Fitting a nanobody to a MarR family regulator

The target is a MarR family winged helix-turn-helix transcriptional regulator from Ezakiella, possibly a single domain of it: MNEEITKTVVSMHHMIAHIDSKIEVIAKRFGVTLSQYFVLEALHNNGELAVNELQEEILDSNAAISLVIKNLEKHKLISRRLDDEDRRKNLLSLTDFGRDVIERAYPKVLEMYEEELQVYSPEEIQTLKKLIAKYERA

The binder is a 117-residue nanobody that starts from this sequence: QVQLQESGGGLVEAGGSLRLSCLGSGLYSSVGLVGWFRQAPGKEREFVASITIEDGYTNYADSVKGRFTISRDNAKNTVYLQMSSLKPEDTAVYYCAGLLPTDSAVWGQGTQVTVSS

The predicted pose of the binder on its target:
Amino acid sequence: MNEEITKTVVSMHHMIAHIDSKIEVIAKRFGVTLSQYFVLEALHNNGELAVNELQEEILDSNAAISLVIKNLEKHKLISRRLDDEDRRKNLLSLTDFGRDVIERAYPKVLEMYEEELQVYSPEEIQTLKKLIAKYERA
Amino acid sequence: QVQLQESGGGLVEAGGSLRLSCLGSGLYSSVGLVGWFRQAPGKEREFVASITIEDGYTNYADSVKGRFTISRDNAKNTVYLQMSSLKPEDTAVYYCAGLLPTDSAVWGQGTQVTVSS
Repeated sequence: MNEEITKTVVSMHHMIAHIDSKIEVIAKRFGVTLSQYFVLEALHNNGELAVNELQEEILDSNAAISLVIKNLEKHKLISRRLDDEDRRKNLLSLTDFGRDVIERAYPKVLEMYEEELQVYSPEEIQTLKKLIAKYERA
Repeated sequence: QVQLQESGGGLVEAGGSLRLSCLGSGLYSSVGLVGWFRQAPGKEREFVASITIEDGYTNYADSVKGRFTISRDNAKNTVYLQMSSLKPEDTAVYYCAGLLPTDSAVWGQGTQVTVSS
């Protein structure tokens, strides 16, 4: 087994877990869980999404997405409507309350990303971006 | 658990002022954000204003900017909505809601505001 590949994958896991823990601290200030934050973030960045599209966009693979959506709807952070062109397709969007939460939290998360990654030069960030994109296109 | 109770509603003439209060009890210290919403007869509940409890950042619906001011007094577990230059269109039941990190929001029972012309 290639020890360098294994160490690299483990390090990526540690880096992501560390970043997620910091997102969770920020989300808590605004009264939402990490999983709720990721749903609100996905809707903020992508606009209205079908449930299956939301599942593909969220960053937390361990989320029980249907329960997270149900709780967000119950508390008026998101809303649901039928798609005009495909009435079997439910579309989710932010409410004004949900938008207020994510618009306050998101800039702080972006600031945290900049702080966490400032160990890299701009050139190193571009290299990392290219390497990640190569994997995503495979 | 957290409970919220609105007060301060009533009848007021157009152009007048009214202050609503949202009193929190229980584990109120866990509330991160409080919002005011309103619902007129036959309409959906709409956002009015919000404030973050820790740092006091405010947001307002366009229809109330410049007329309504949201504030908080953390020593009293209370959020206020100061309403001025009231219009008949502001007539509604006003609700406060608190957002908790436990996958839930807490809503008050509502207080009626009626603005006569």

The site on the target takes in K28, R29, F30, H75, D96, F97, D100, V101 and R104 on helices, and G31, V32, T33, K76 and L77 in loops. Residues are numbered sequentially along each chain, not by an antibody scheme. All structures and binding outcomes here are computed predictions, with nothing measured in an assay. Each variant is compared with the parent sequence, meaning the best design so far. At the outset that is the starting nanobody, which the prediction cannot place reliably on the target.

The first variant, L33D/E54H, puts an acid in CDR1 and removes one from CDR2. With the parent unplaced, neither old residue has known contacts. Predicted affinity decreases. The variant has no dependable position either, so contacts cannot explain the loss.

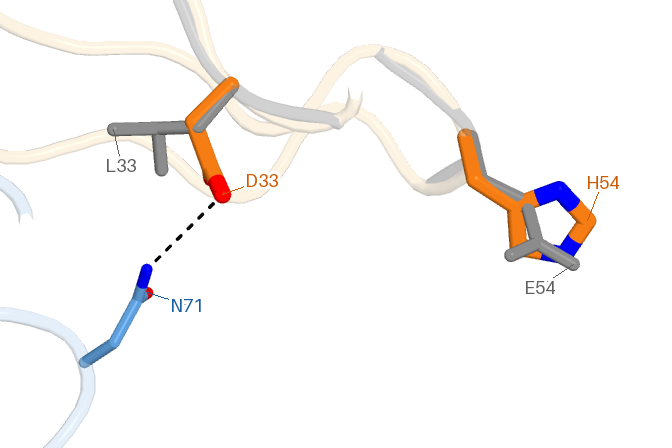
L33D/E54H with target N71, the old binder laid onto the new pose; in the close-ups, old side chains are gray, new ones orange and target residues blue. Each close-up shows one of several predicted models, with close polar atoms joined by dashes; the text counts only contacts that most of the models share.

L33Y/S104G gives the same CDR1 leucine an aromatic replacement and strips the side chain from a CDR3 serine, another residue with no established partner. Predicted binding is essentially unchanged. The nanobody still has no settled position, and the parent stays.

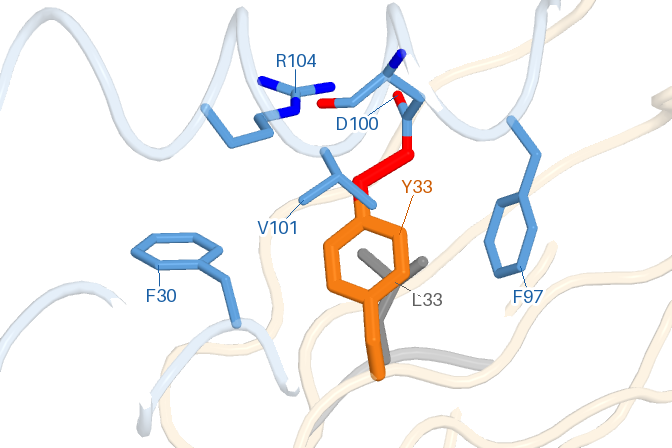
L33Y with target F30, F97, D100, V101 and R104.

E54I swaps the CDR2 glutamate, whose contacts remain unknown, for a branched hydrophobic residue. Predicted affinity falls. Neither version docks convincingly, which leaves the cause open.

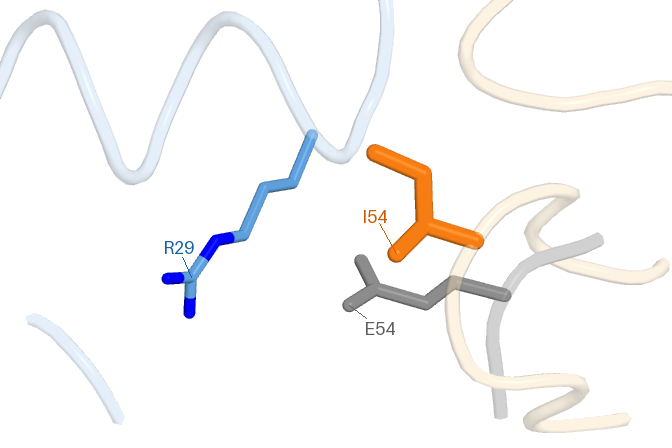
E54I with target R29.

Y57S/S104G shrinks two side chains of the unplaced parent, one in CDR2 and one in CDR3. Predicted binding is improved, and this becomes the parent sequence. The nanobody now takes up a defined position. Its S57 makes hydrogen bonds to target R104, one involving backbone, while its G104 only grazes target H75. A small hydroxyl plausibly suits the arginine, offering a polar partner without crowding it, although this pair alone cannot assign the credit.

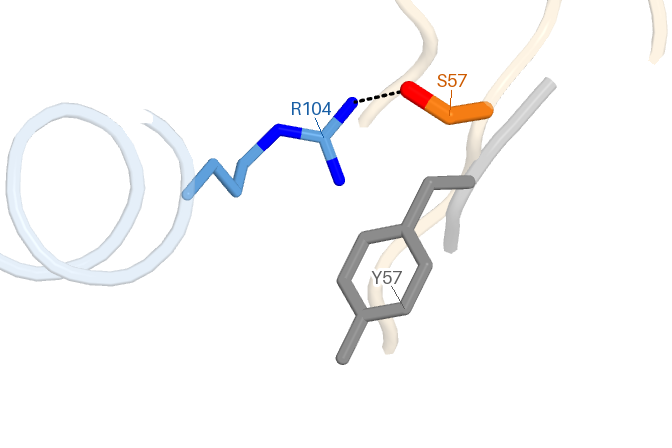
Y57S with target R104.

E54I is tried on this new parent, where the glutamate forms a salt bridge with target R29. Predicted affinity is about the same, and the substitution is not kept. I54 finds no lasting partner. The binder also loses a salt bridge from D55 to R29 and the packing of L33 on target R104. The charge pairs with R29 seem to add little in this pose, as is common when water competes for them.

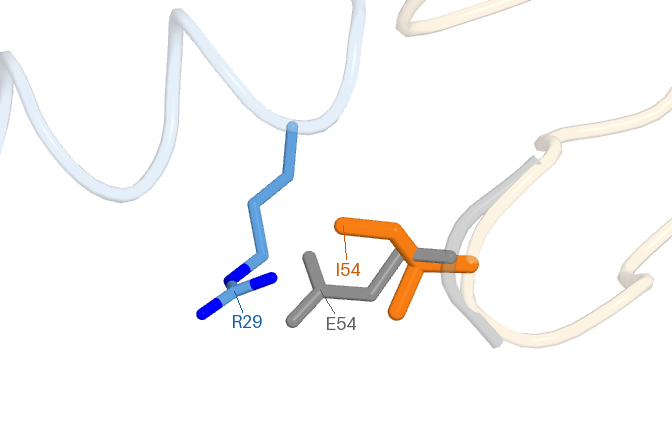
E54I with target R29.

G32D/L99F changes a CDR1 glycine that skims target K28 through G31, and a CDR3 leucine that rests against target G31, L77 and F97. The pair is expected to reduce affinity. The defined pose disappears. Phenylalanine may overfill the leucine's space, or aspartate may fit poorly where glycine lay close to the target, but the two effects cannot be separated.

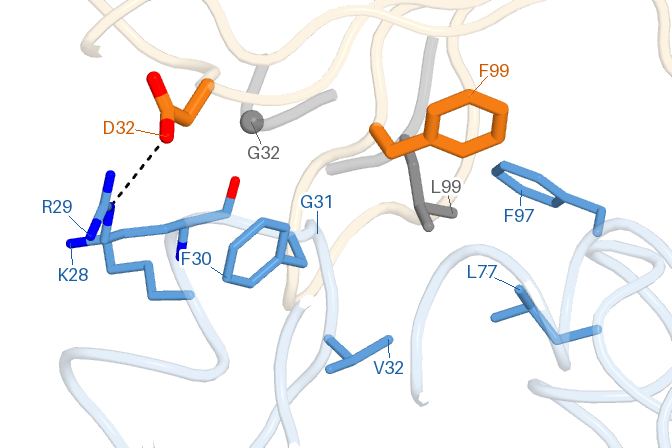
G32D/L99F with target K28 through V32, L77 and F97.

G32A adds just a methyl group to that lightly touching glycine. Predicted affinity rises, and the alanine is carried forward. A32 packs against target F30, while the binder's D55 loses its salt bridge to R29. The methyl probably fills a small gap beside the ring, and it may also steady the loop, since alanine allows fewer backbone shapes than glycine.

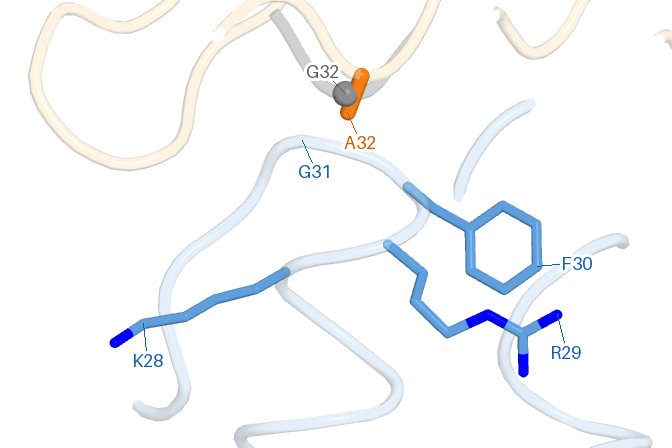
G32A with target K28, R29, F30 and G31.

A32W replaces that methyl, nestled against target F30, with the largest side chain available. Predicted affinity drops sharply. The nanobody can no longer be placed with confidence, suggesting that an indole is too much for this spot.

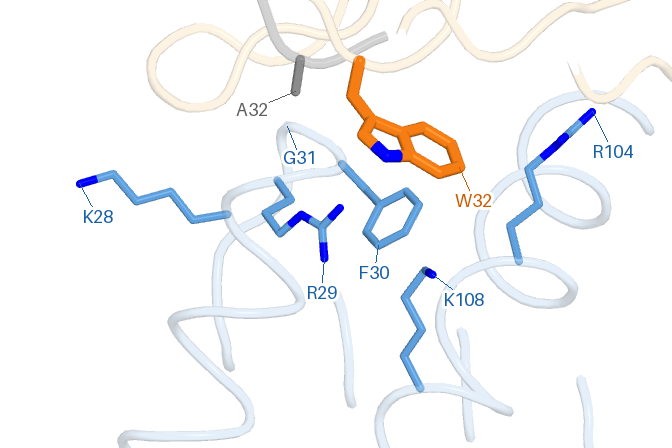
A32W with target K28 through G31, R104 and K108.

P101Q/A105Y alters two CDR3 residues. The proline lies against target K28 and G31, and the alanine both packs on target H75 and shares a backbone hydrogen bond with it. Predicted binding is greatly reduced. No reliable pose remains. Losing proline could loosen the loop, and tyrosine could crowd the histidine, so either or both may be responsible.

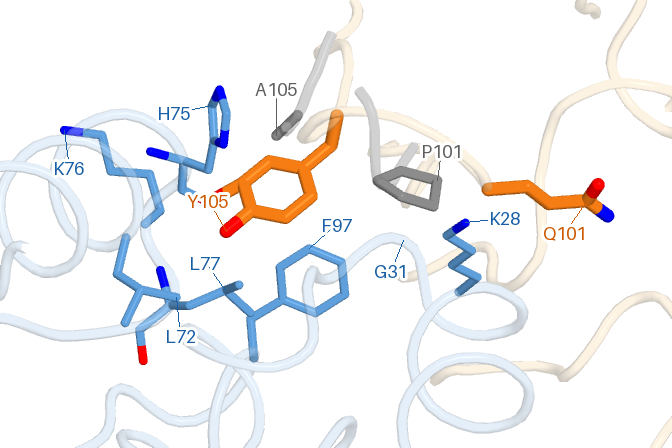
P101Q/A105Y with target K28, G31, H75 and neighboring residues.

S57W puts a large aromatic group in place of the serine that hydrogen bonds to target R104. This is expected to hurt a great deal. W57 packs on target F30 and K108 and keeps the backbone hydrogen bond to R104, but the other bond is gone. The binder's L33 shifts from R104 to target F97, and D55 regains R29. Meanwhile, binder S50 loses its backbone hydrogen bond to R104, and W107 comes off F97. The bulky ring appears to disturb the surrounding fit by more than its own packing repays.

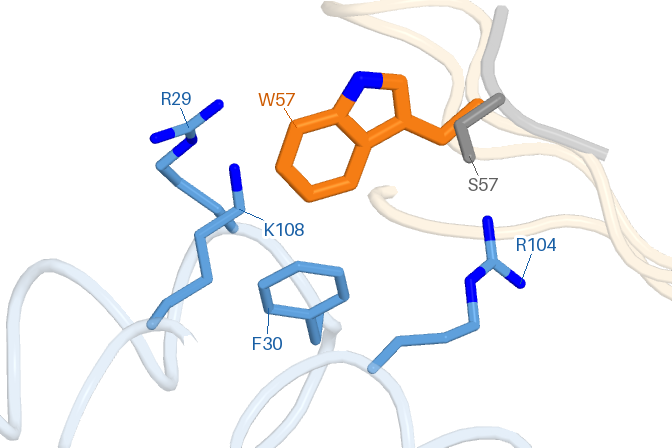
S57W with target R29, F30, R104 and K108.

N59D turns a CDR2 amide, hydrogen bonded to target D100, into an acid of nearly the same shape. Predicted affinity decreases steeply, and the pose becomes uncertain. The likely reason is that asparagine can donate a hydrogen bond to the target's carboxylate, whereas aspartate normally cannot and brings a repelling charge.

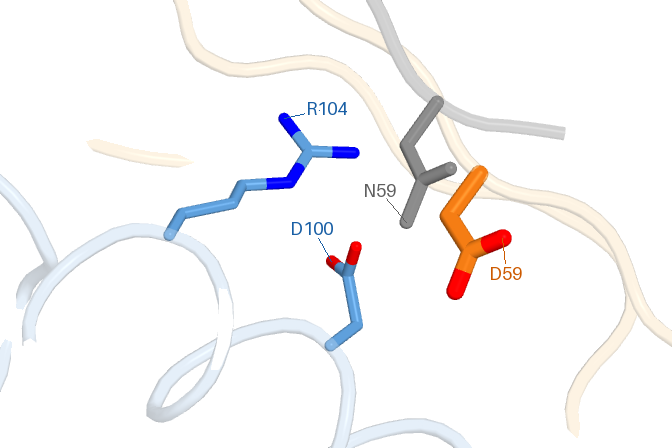
N59D with target D100 and R104.

L33Y/E54I combines two substitutions seen earlier. In the current parent, L33 packs on target R104 and E54 only brushes target R29. Predicted affinity increases, and both are carried forward. Y33 lies against target F30, F97, V101 and D100, and hydrogen bonds to D100, while I54 has no steady contact. Binder A105 gains packing on F97, though A32 leaves F30 and S50 loses its backbone hydrogen bond to R104.

Tyrosine is the likelier contributor, since E54I alone never helped. Its ring suits the hydrophobic patch and its hydroxyl suits the neighboring acid. L33Y brought no gain alongside S104G in the starting sequence, so its value may depend on the substitutions made since.

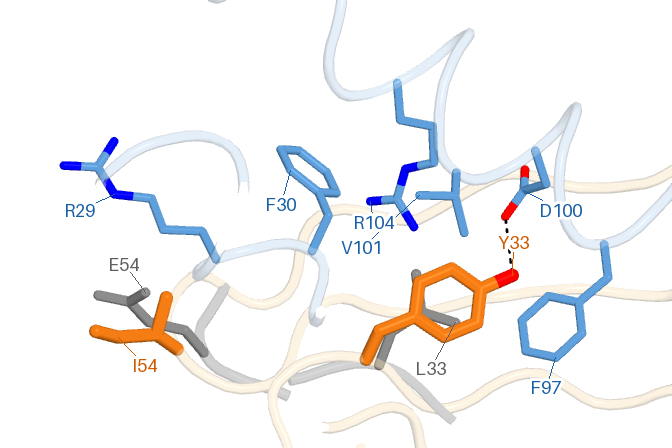
L33Y/E54I with target R29, F30, F97, D100, V101 and R104.

S57Y restores the original tyrosine at the position where serine hydrogen bonds to target R104. Predicted binding is much reduced. The nanobody loses its defined position even though its G104 remains. Together with the tryptophan result, this supports serine as the important half of Y57S/S104G and suggests that large rings fit badly here.

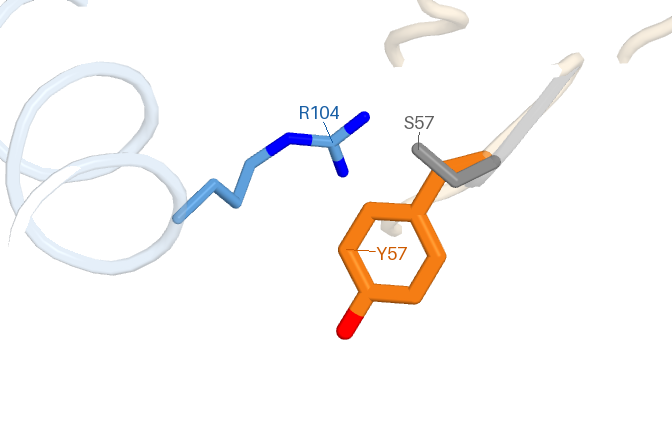
S57Y with target R104.

L100S makes a CDR3 leucine, in only glancing contact with target G31, small and polar. The substitution is expected to enhance affinity and joins the parent sequence. Serine touches G31 just as lightly, but the neighboring binder P101 now also packs on target V32. Removing a little-used hydrophobic side chain may let the loop settle closer, though the serine's own contacts do not explain the gain.

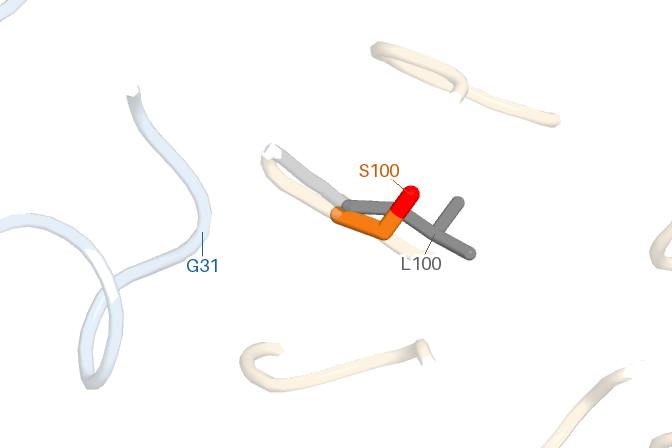
L100S with target G31.

A32W is tried on this parent, where the alanine now sits against target R29. Predicted affinity falls, so alanine stays. This time a pose survives, with W32 packing on target K28 and R29. Touching more of the target does not pay off, and both tryptophan variants point to a position that prefers a small residue.

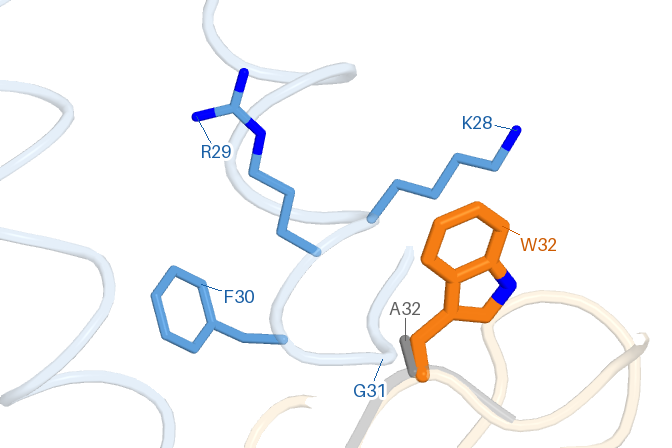
A32W with target K28, R29, F30 and G31.

The best design overall carries G32A/L33Y/E54I/Y57S/L100S/S104G. Its modelled interface is confident, and its predicted binding is far better than that of the starting nanobody: QVQLQESGGGLVEAGGSLRLSCLGSGLYSSVAYVGWFRQAPGKEREFVASITIIDGSTNYADSVKGRFTISRDNAKNTVYLQMSSLKPEDTAVYYCAGLSPTDGAVWGQGTQVTVSS

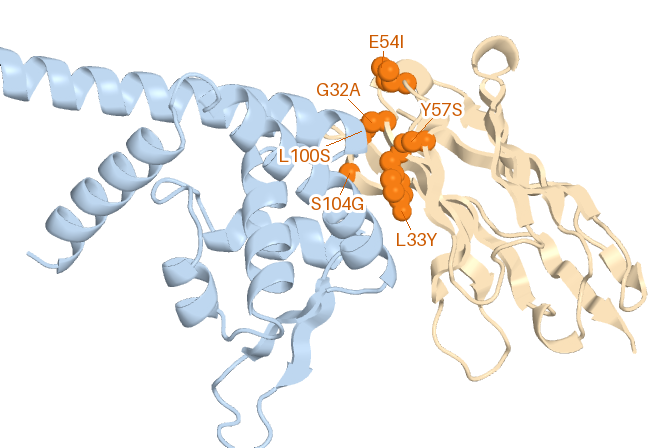
The whole final complex, with the target pale blue, the binder pale orange and the side chains that differ from the start as orange spheres.

The predictions favor a binder that covers the target's hydrophobic patch and satisfies the charged residues beside it. Target F97 is surrounded by binder Y33, A97, L99 and A105 and by framework residues F37 and W107, while binder Y33 and T52 cover target F30. Target D100 takes hydrogen bonds from binder Y33, S50 and N59, and target R104 from S50 and S57. At the edges, binder P101 rests on target K28, G31 and V32, and A105 holds H75.

On the binder, the favored choices are alanine at 32, tyrosine at 33, a small hydroxyl at 57, a neutral hydrogen bond donor at 59 and serine over leucine at 100. L99, P101 and A105 are worth keeping, although they were only changed in pairs. Salt bridges to target R29 appear dispensable in this pose. The predictions argue against large rings at binder positions 32 and 57, and against a negative charge facing target D100.